# Fitting a minibinder to a UPF0102 protein

The starting design is a 69-residue minibinder with three strands and two helices, and it has no reliably predicted position on its target, the UPF0102 protein SAMN02745129_3518 from Pseudomonadota.

Target sequence, possibly a single domain: MTRARGDWAEQRACDFLQAQGLTPLARNVHCRFGEVDLVMQASNQLVFVEVKYRRSGGFGGASAAVTPAKQQKLRLAAQWYLQQHGWEDRPCRFDVVAMTGEHIDWIENAF

Starting binder: METNIERLERIFRENPDGYFLLELMPDGGEMLLSDAATGELVARFLFRSAAERRAFIAANRELRRKYGQ

Modelled complex:
């Protein structure tokens, strides 16, 4: 149940970003130091994406904020991914896709 | 007098239990090394050319293997 909800949200985020012109490279990248939900490409830049989902809940939507601890884990997983592909010399950025019910808020260069 | 590569090696040698994140800044002229556990900035590496940066990246790859990074 929880995994199916996370997979749905990640697929929807991926589809949204593809519609914006980004190319998917990988999903659910894991290493011992952290994980990245989506890896996309925007022109010459690698985009590491954190997907956040929250069912609609009155005042609050899914927060785009990523804690310093989570930012660090994302950066570690991104560095690991770059090293595995020999891409340490490529520019990259970190985006957030915050989903609240049907609404998608795409925050580029979130951190 | 210490080169970027010598400085990186010294950091790895002196911190055998540490793990460090190396990130390329958007302008391409700078890489930042931070402590993975704390997020603390440990070192800043500046490059005069893309060739110097590429040599540094190649050295980082080898040094990480040598020191278990």
């Amino acid at each position: 149940m929880t995994r199916a909800r996370g997979d749905w949200a990640e697929q929807r985020a991926c589809d949204f970003l593809q519609a914006q012109g980004l190319t998917p490279l990988a999903r659910n990248v894991h290493c011992r130091f952290g994980e990245v939900d989506l890896v996309m490409q925007a022109s010459n830049q690698l985009v590491f994406v954190e997907v956040k989902y929250r069912r609609s809940g009155g005042f609050g939507g899914a927060s785009a904020a990523v804690t310093p601890a989570k930012q660090q884990k994302l950066r570690l997983a991104a560095q690991w991914y770059l090293q595995q592909h020999g891409w340490e010399d490529r520019p990259c950025r970190f985006d957030v896709v915050a989903m609240t019910g049907e609404h998608i808020d795409w925050i580029e260069n979130a951190f | 007098m210490e080169t970027n590569i010598e400085r990186l090696e010294r950091i790895f040698r002196e911190n055998p239990d540490g793990y460090f994140l190396l990130e390329l800044m958007p302008d391409g002229g700078e890489m930042l090394l931070s402590d993975a556990a704390t997020g603390e900035l440990v070192a800043r590496f500046l490059f005069r050319s893309a060739a110097e940066r590429r040599a540094f990246i190649a050295a980082n790859r080898e040094l990480r293997r040598k020191y278990g990074q």

All structures and binding effects here are computed, not measured. Each mutant is built on the running best and compared with it.

## The first two strands

Predicted affinity after Y19L+E23M improves greatly. The binder now settles into a pose, with its Leu19 against target Leu76 and its Met23 against target Cys92. Replacing a charged glutamate with methionine plausibly suits this nonpolar spot, though the substitutions share the credit. This mutant becomes the running best.

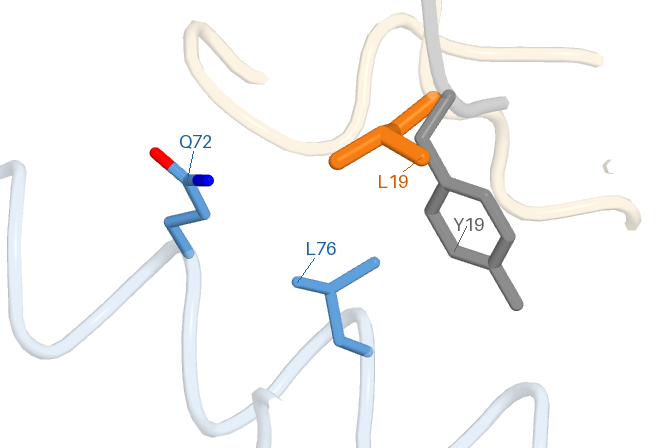
Y19L near Gln72 and Leu76, with the old side chain gray, the new one orange and target residues blue. Each close-up shows one of several predicted models, with close polar atoms joined by dashes; only those that persist from model to model count as bonds in the text.

For L19F+D35S, the computed verdict is a loss. The pose shifts: binder residue 19 leaves target Leu76 for Phe33, and residue 35 grazes Leu76 instead of Arg75. Binder Leu21 loses target Arg75 and Phe94, and the contacts gained elsewhere apparently do not compensate.

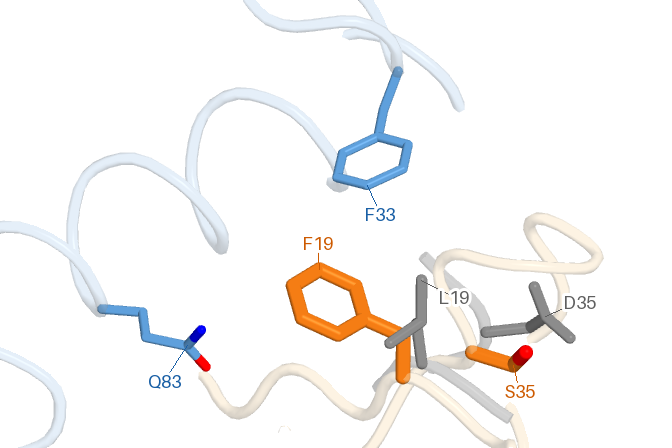
L19F+D35S with target Phe33 and Gln83.

The modelled interaction of M23L+P26L is far weaker than that of the running best. No dependable pose remains. Binder Met23 had rested on target Cys92, while Pro26 only brushed Gln45 and Pro91. Branched leucine may fit poorly where flexible methionine sat, but either substitution could be responsible.

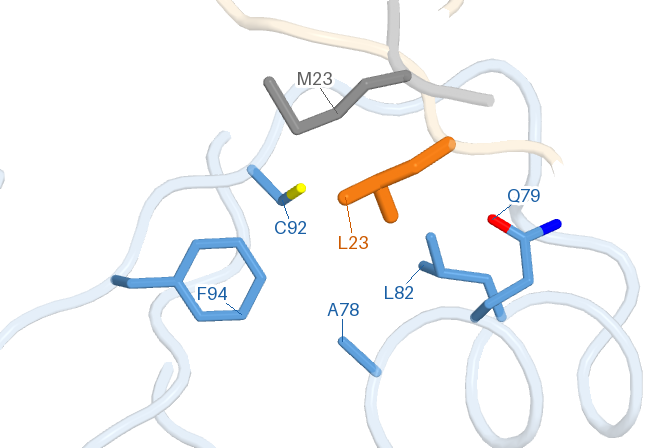
M23L among target Ala78, Gln79, Leu82, Cys92 and Phe94.

## The second helix and the target's acidic loop

Predicted binding with D35G+R61N worsens sharply, and the pose again becomes uncertain. Binder Arg61 had formed a salt bridge with target Glu88, which short, neutral asparagine cannot reproduce. Asp35 had little contact with target Arg75, but glycine there may loosen the binder's strand.

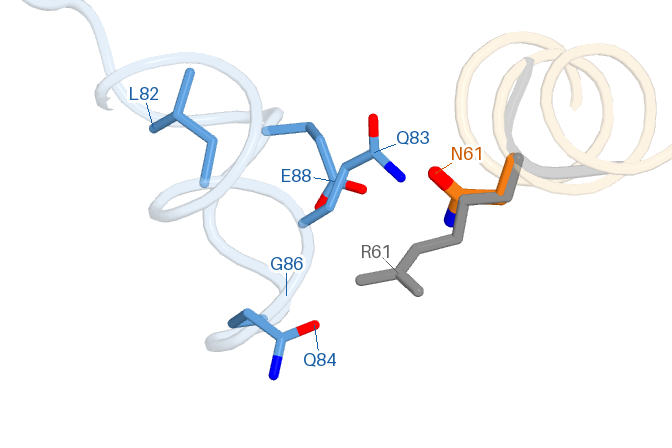
R61N near target Gln83, Gly86 and Glu88.

Under I57A+R61H, interaction with the target is expected to be strongly disfavored. Binder His61 merely skims target Gly86 and Glu88, without the salt bridge, and Ala57 keeps Asp89 but loses Glu88. Both replacements of Arg61 accompany large losses, suggesting that its reach and charge matter.

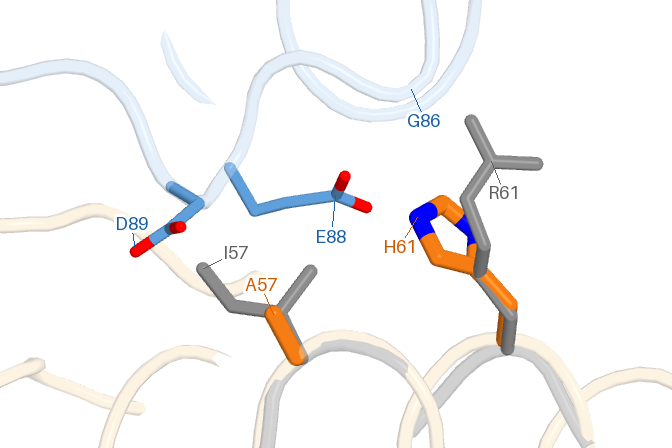
I57A+R61H with target Gly86, Glu88 and Asp89.

D35N+I57V seems to leave predicted affinity intact. Binder residue 35 still grazes target Arg75. Val57, like alanine, keeps only Asp89, but here Arg61 remains, leaning on Glu88 and hydrogen-bonding to the Gly86 backbone. That strengthens the case for arginine. The running best stays.

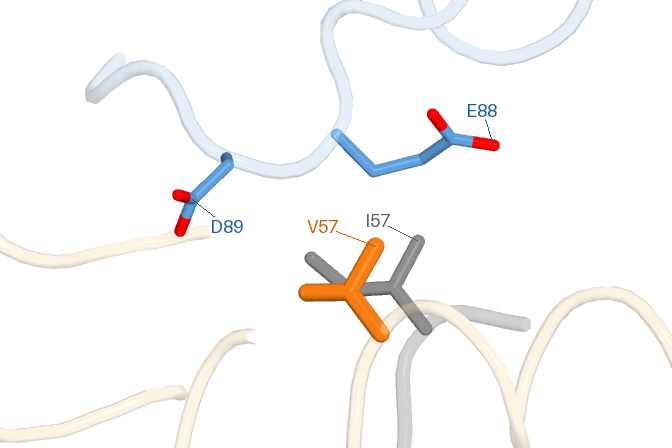
I57V beside target Glu88 and Asp89.

## Along the target's strand at Cys92

Predicted affinity after L24W+G39Y is greatly reduced. Binder Trp24 keeps leucine's contacts with target Asp89, Arg90 and Pro91 and adds a backbone hydrogen bond to Cys92. Where glycine hardly met Arg75, Tyr39 lies against Lys73 and Leu76 and bonds through its backbone to Gln72. The pose shifts, costing binder Leu19 and Leu21 old partners, so the added bulk may displace more than it contributes.

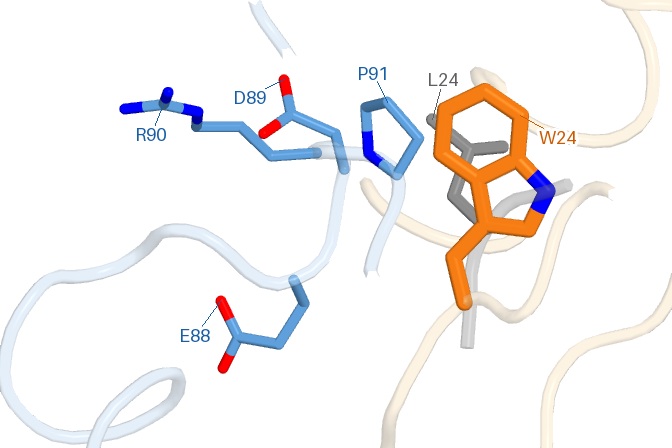
L24W with target Glu88, Asp89, Arg90 and Pro91.

For P26R+N60Y, the computed verdict is a large gain. Binder Arg26 rests against target Gln45, which proline only brushed, and pairs backbone to backbone with Cys92. Proline lacks an amide hydrogen, so replacing it may help the strands pair. Tyr60 lies against target Glu88, whereas asparagine only grazed Gln79.

The pose shifts too, moving binder Leu21 from target Arg75 and Phe94 to Trp80 and Gln83. Neither substitution can be credited alone, and both carry forward in the new running best.

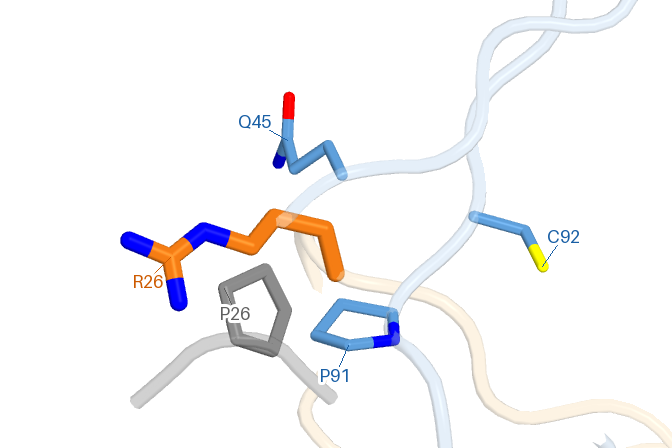
P26R with target Gln45, Pro91 and Cys92.

The modelled interaction of M25Y+L32D loses strength against the running best. Binder Tyr25 keeps methionine's contact with target Phe94 and adds hydrogen bonds to Arg75 and the Phe111 backbone. Residue 32 still bonds through its backbone to Gln79, but binder Met23 loses Leu82. That loss, or a charge replacing a hydrophobic strand residue, may outweigh the new bonds.

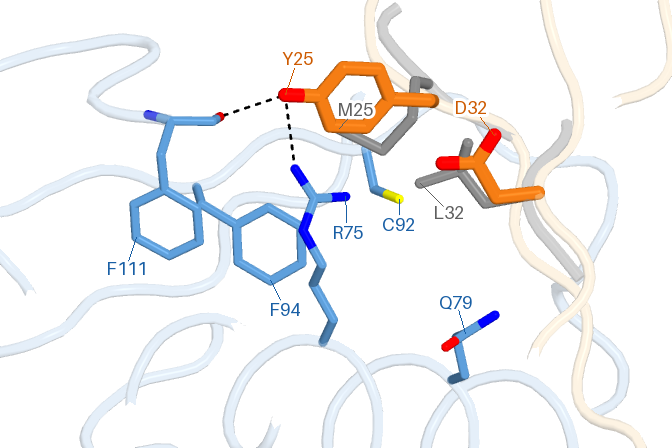
M25Y+L32D with target Arg75, Gln79, Cys92, Phe94 and Phe111.

## Around the target's Phe33 and Gln72

Predicted binding with A36V+E40Q worsens. Binder residue 36 still sits against target Phe33, and residue 40 remains at the fringe of Gln72. The contacts do not explain the loss.

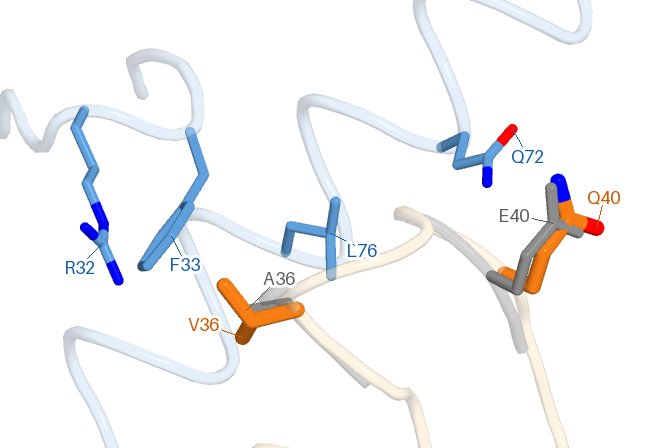
A36V+E40Q near target Arg32, Phe33, Gln72 and Leu76.

Under S34Q+G39L, interaction is expected to be strongly disfavored. Binder Ser34 had hydrogen-bonded to target Gln79. The longer glutamine bonds to the Gln72 backbone instead, while pressing against Leu76 and Gln79. Leu39 keeps glycine's backbone bond to Gln72, and binder Leu21 loses Gln83. Serine's short reach may suit this spot, though its role is not isolated.

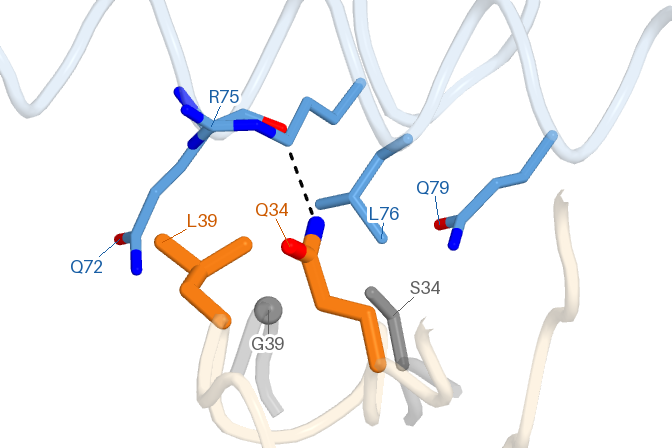
S34Q+G39L with target Gln72, Arg75, Leu76 and Gln79.

M31L+G39R appears to leave predicted affinity intact, so the running best stays. Binder residue 31 hardly meets target Glu88 in either form. Arg39 retains the Gln72 bond, reaches Phe33 and Leu76, and hydrogen-bonds to the Arg32 backbone. Position 39 can therefore hold a long side chain, and size alone cannot explain the losses involving tyrosine and leucine.

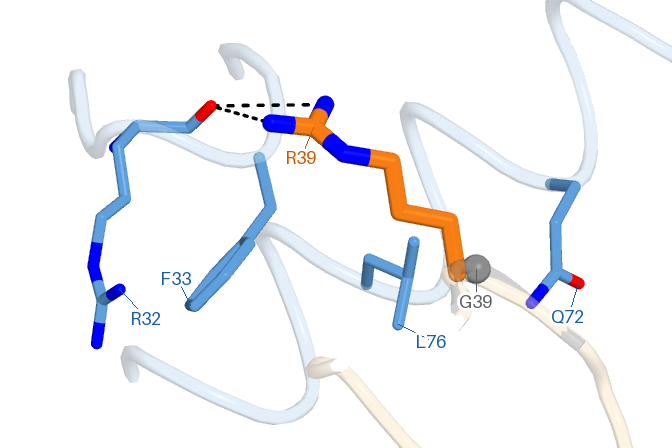
G39R with target Arg32, Phe33, Gln72 and Leu76.

## The rim of the interface

Predicted affinity after L19I+D27P is essentially unchanged. Binder Ile19 meets target Phe33 as leucine does in the current pose, consistent with their similar chemistry. Pro27 touches target Pro91, where aspartate had no lasting partner, but brings no evident benefit. Neither is kept.

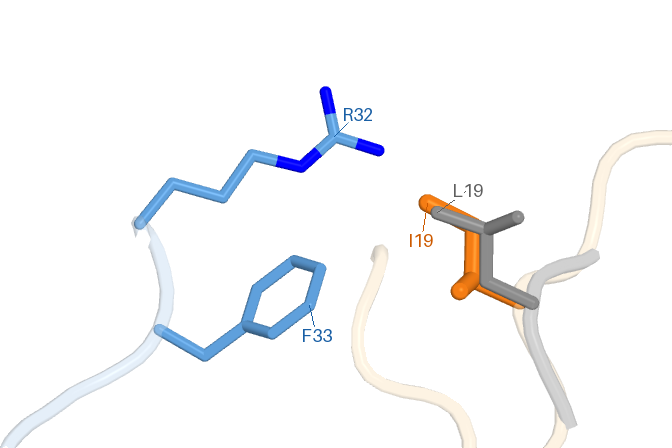
L19I beside target Arg32 and Phe33.

For D27A+E40F, the computed verdict is neutral, and the running best stands. Binder residue 27 still has no consistent target contact, and Phe40 grazes target Gln72 as glutamate did. Both positions probably lie too far out for these substitutions to matter.

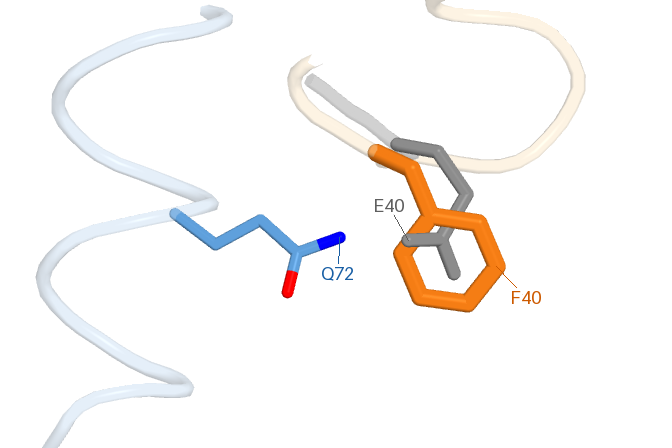
E40F near target Gln72.

## The target's central helix and following loop

The modelled interaction of L24V+R64S loses strength against the running best. Binder Val24 keeps target Pro91 and the backbone bond to Cys92, but trades Arg90 for Asp89. Ser64 no longer reaches target Gln83, where arginine rested. Shortening either side chain could account for the loss.

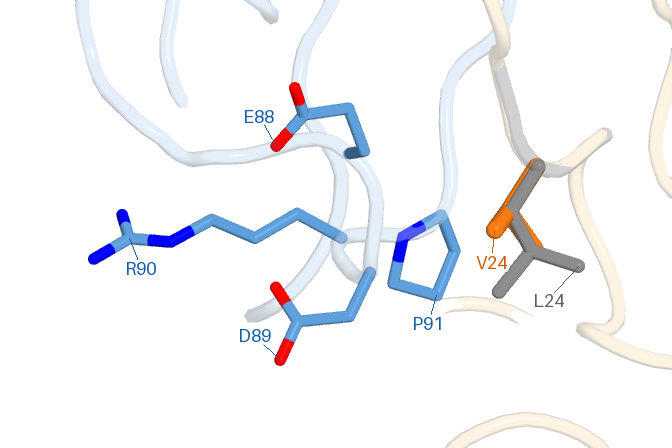
L24V with target Glu88, Asp89, Arg90 and Pro91.

Predicted binding with L21Y+A36F holds. Binder Tyr21 reproduces leucine's contacts with target Gln79, Trp80 and Gln83. Phe36 extends beyond alanine's partner, Phe33, to Cys31, Leu76 and Trp80, and forms a backbone bond to Arg32. There seems to be room for both rings, but the wider contact brings no clear gain and neither is kept.

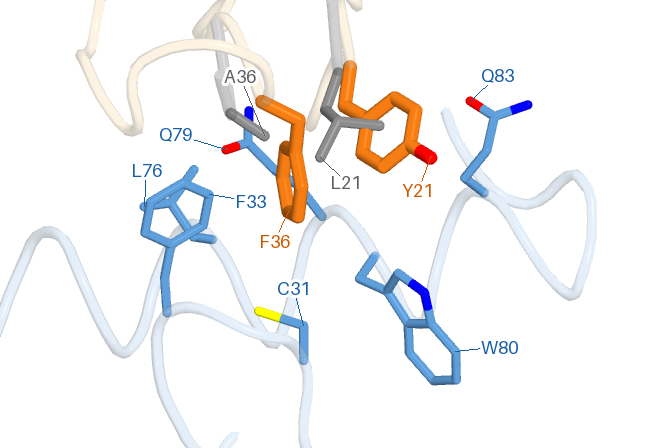
L21Y+A36F with target Cys31, Phe33, Leu76, Gln79, Trp80 and Gln83.

## What this target wants

The overall best design is Y19L+E23M+P26R+N60Y, with a confidently modelled interface and far better predicted binding than the start.

Final binder: METNIERLERIFRENPDGLFLLMLMRDGGEMLLSDAATGELVARFLFRSAAERRAFIAAYRELRRKYGQ

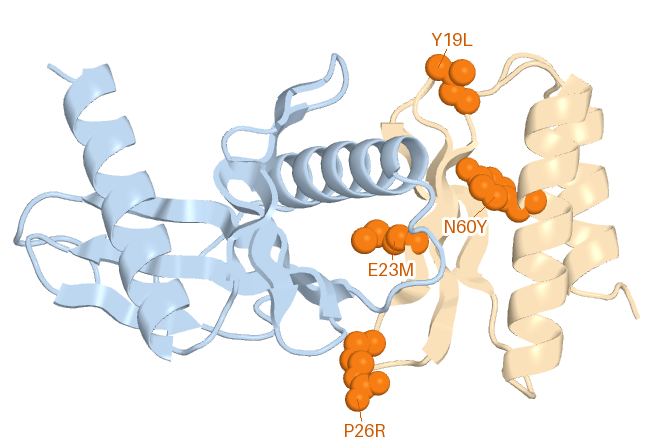
The final complex, with the target pale blue, the binder pale orange and the substituted side chains as orange spheres.

The predictions favor a hydrophobic first strand. Binder Met23 nestles among target Gln79, Leu82, Cys92 and Phe94, with Met25 also on Phe94, while leucine or tyrosine at 21 covers Trp80 and Gln83. Binder Leu24 and Arg26 pair their backbones with target Cys92, which argues against proline at 26.

Along the target's helix, the favored design holds Gln79 with binder Ser34 and the backbones of residues 21 and 32, and holds Gln72 with the backbone of residue 39. Beside target Phe33, the binder accepts leucine or isoleucine at 19 and alanine or phenylalanine at 36.

On the binder's second helix, the predictions favor long side chains: Arg61 for the salt bridge to target Glu88, Tyr60 against that same glutamate, and Arg64 against Gln83.

Because substitutions come in pairs, the cautions are inferences. The predictions discourage replacing binder Arg61 or Met23, lengthening Ser34, putting a charge at 32, and swapping Leu24 for tryptophan or valine. They also give no reason to add contacts for their own sake, since several mutants touch more of the target with no gain in expected affinity.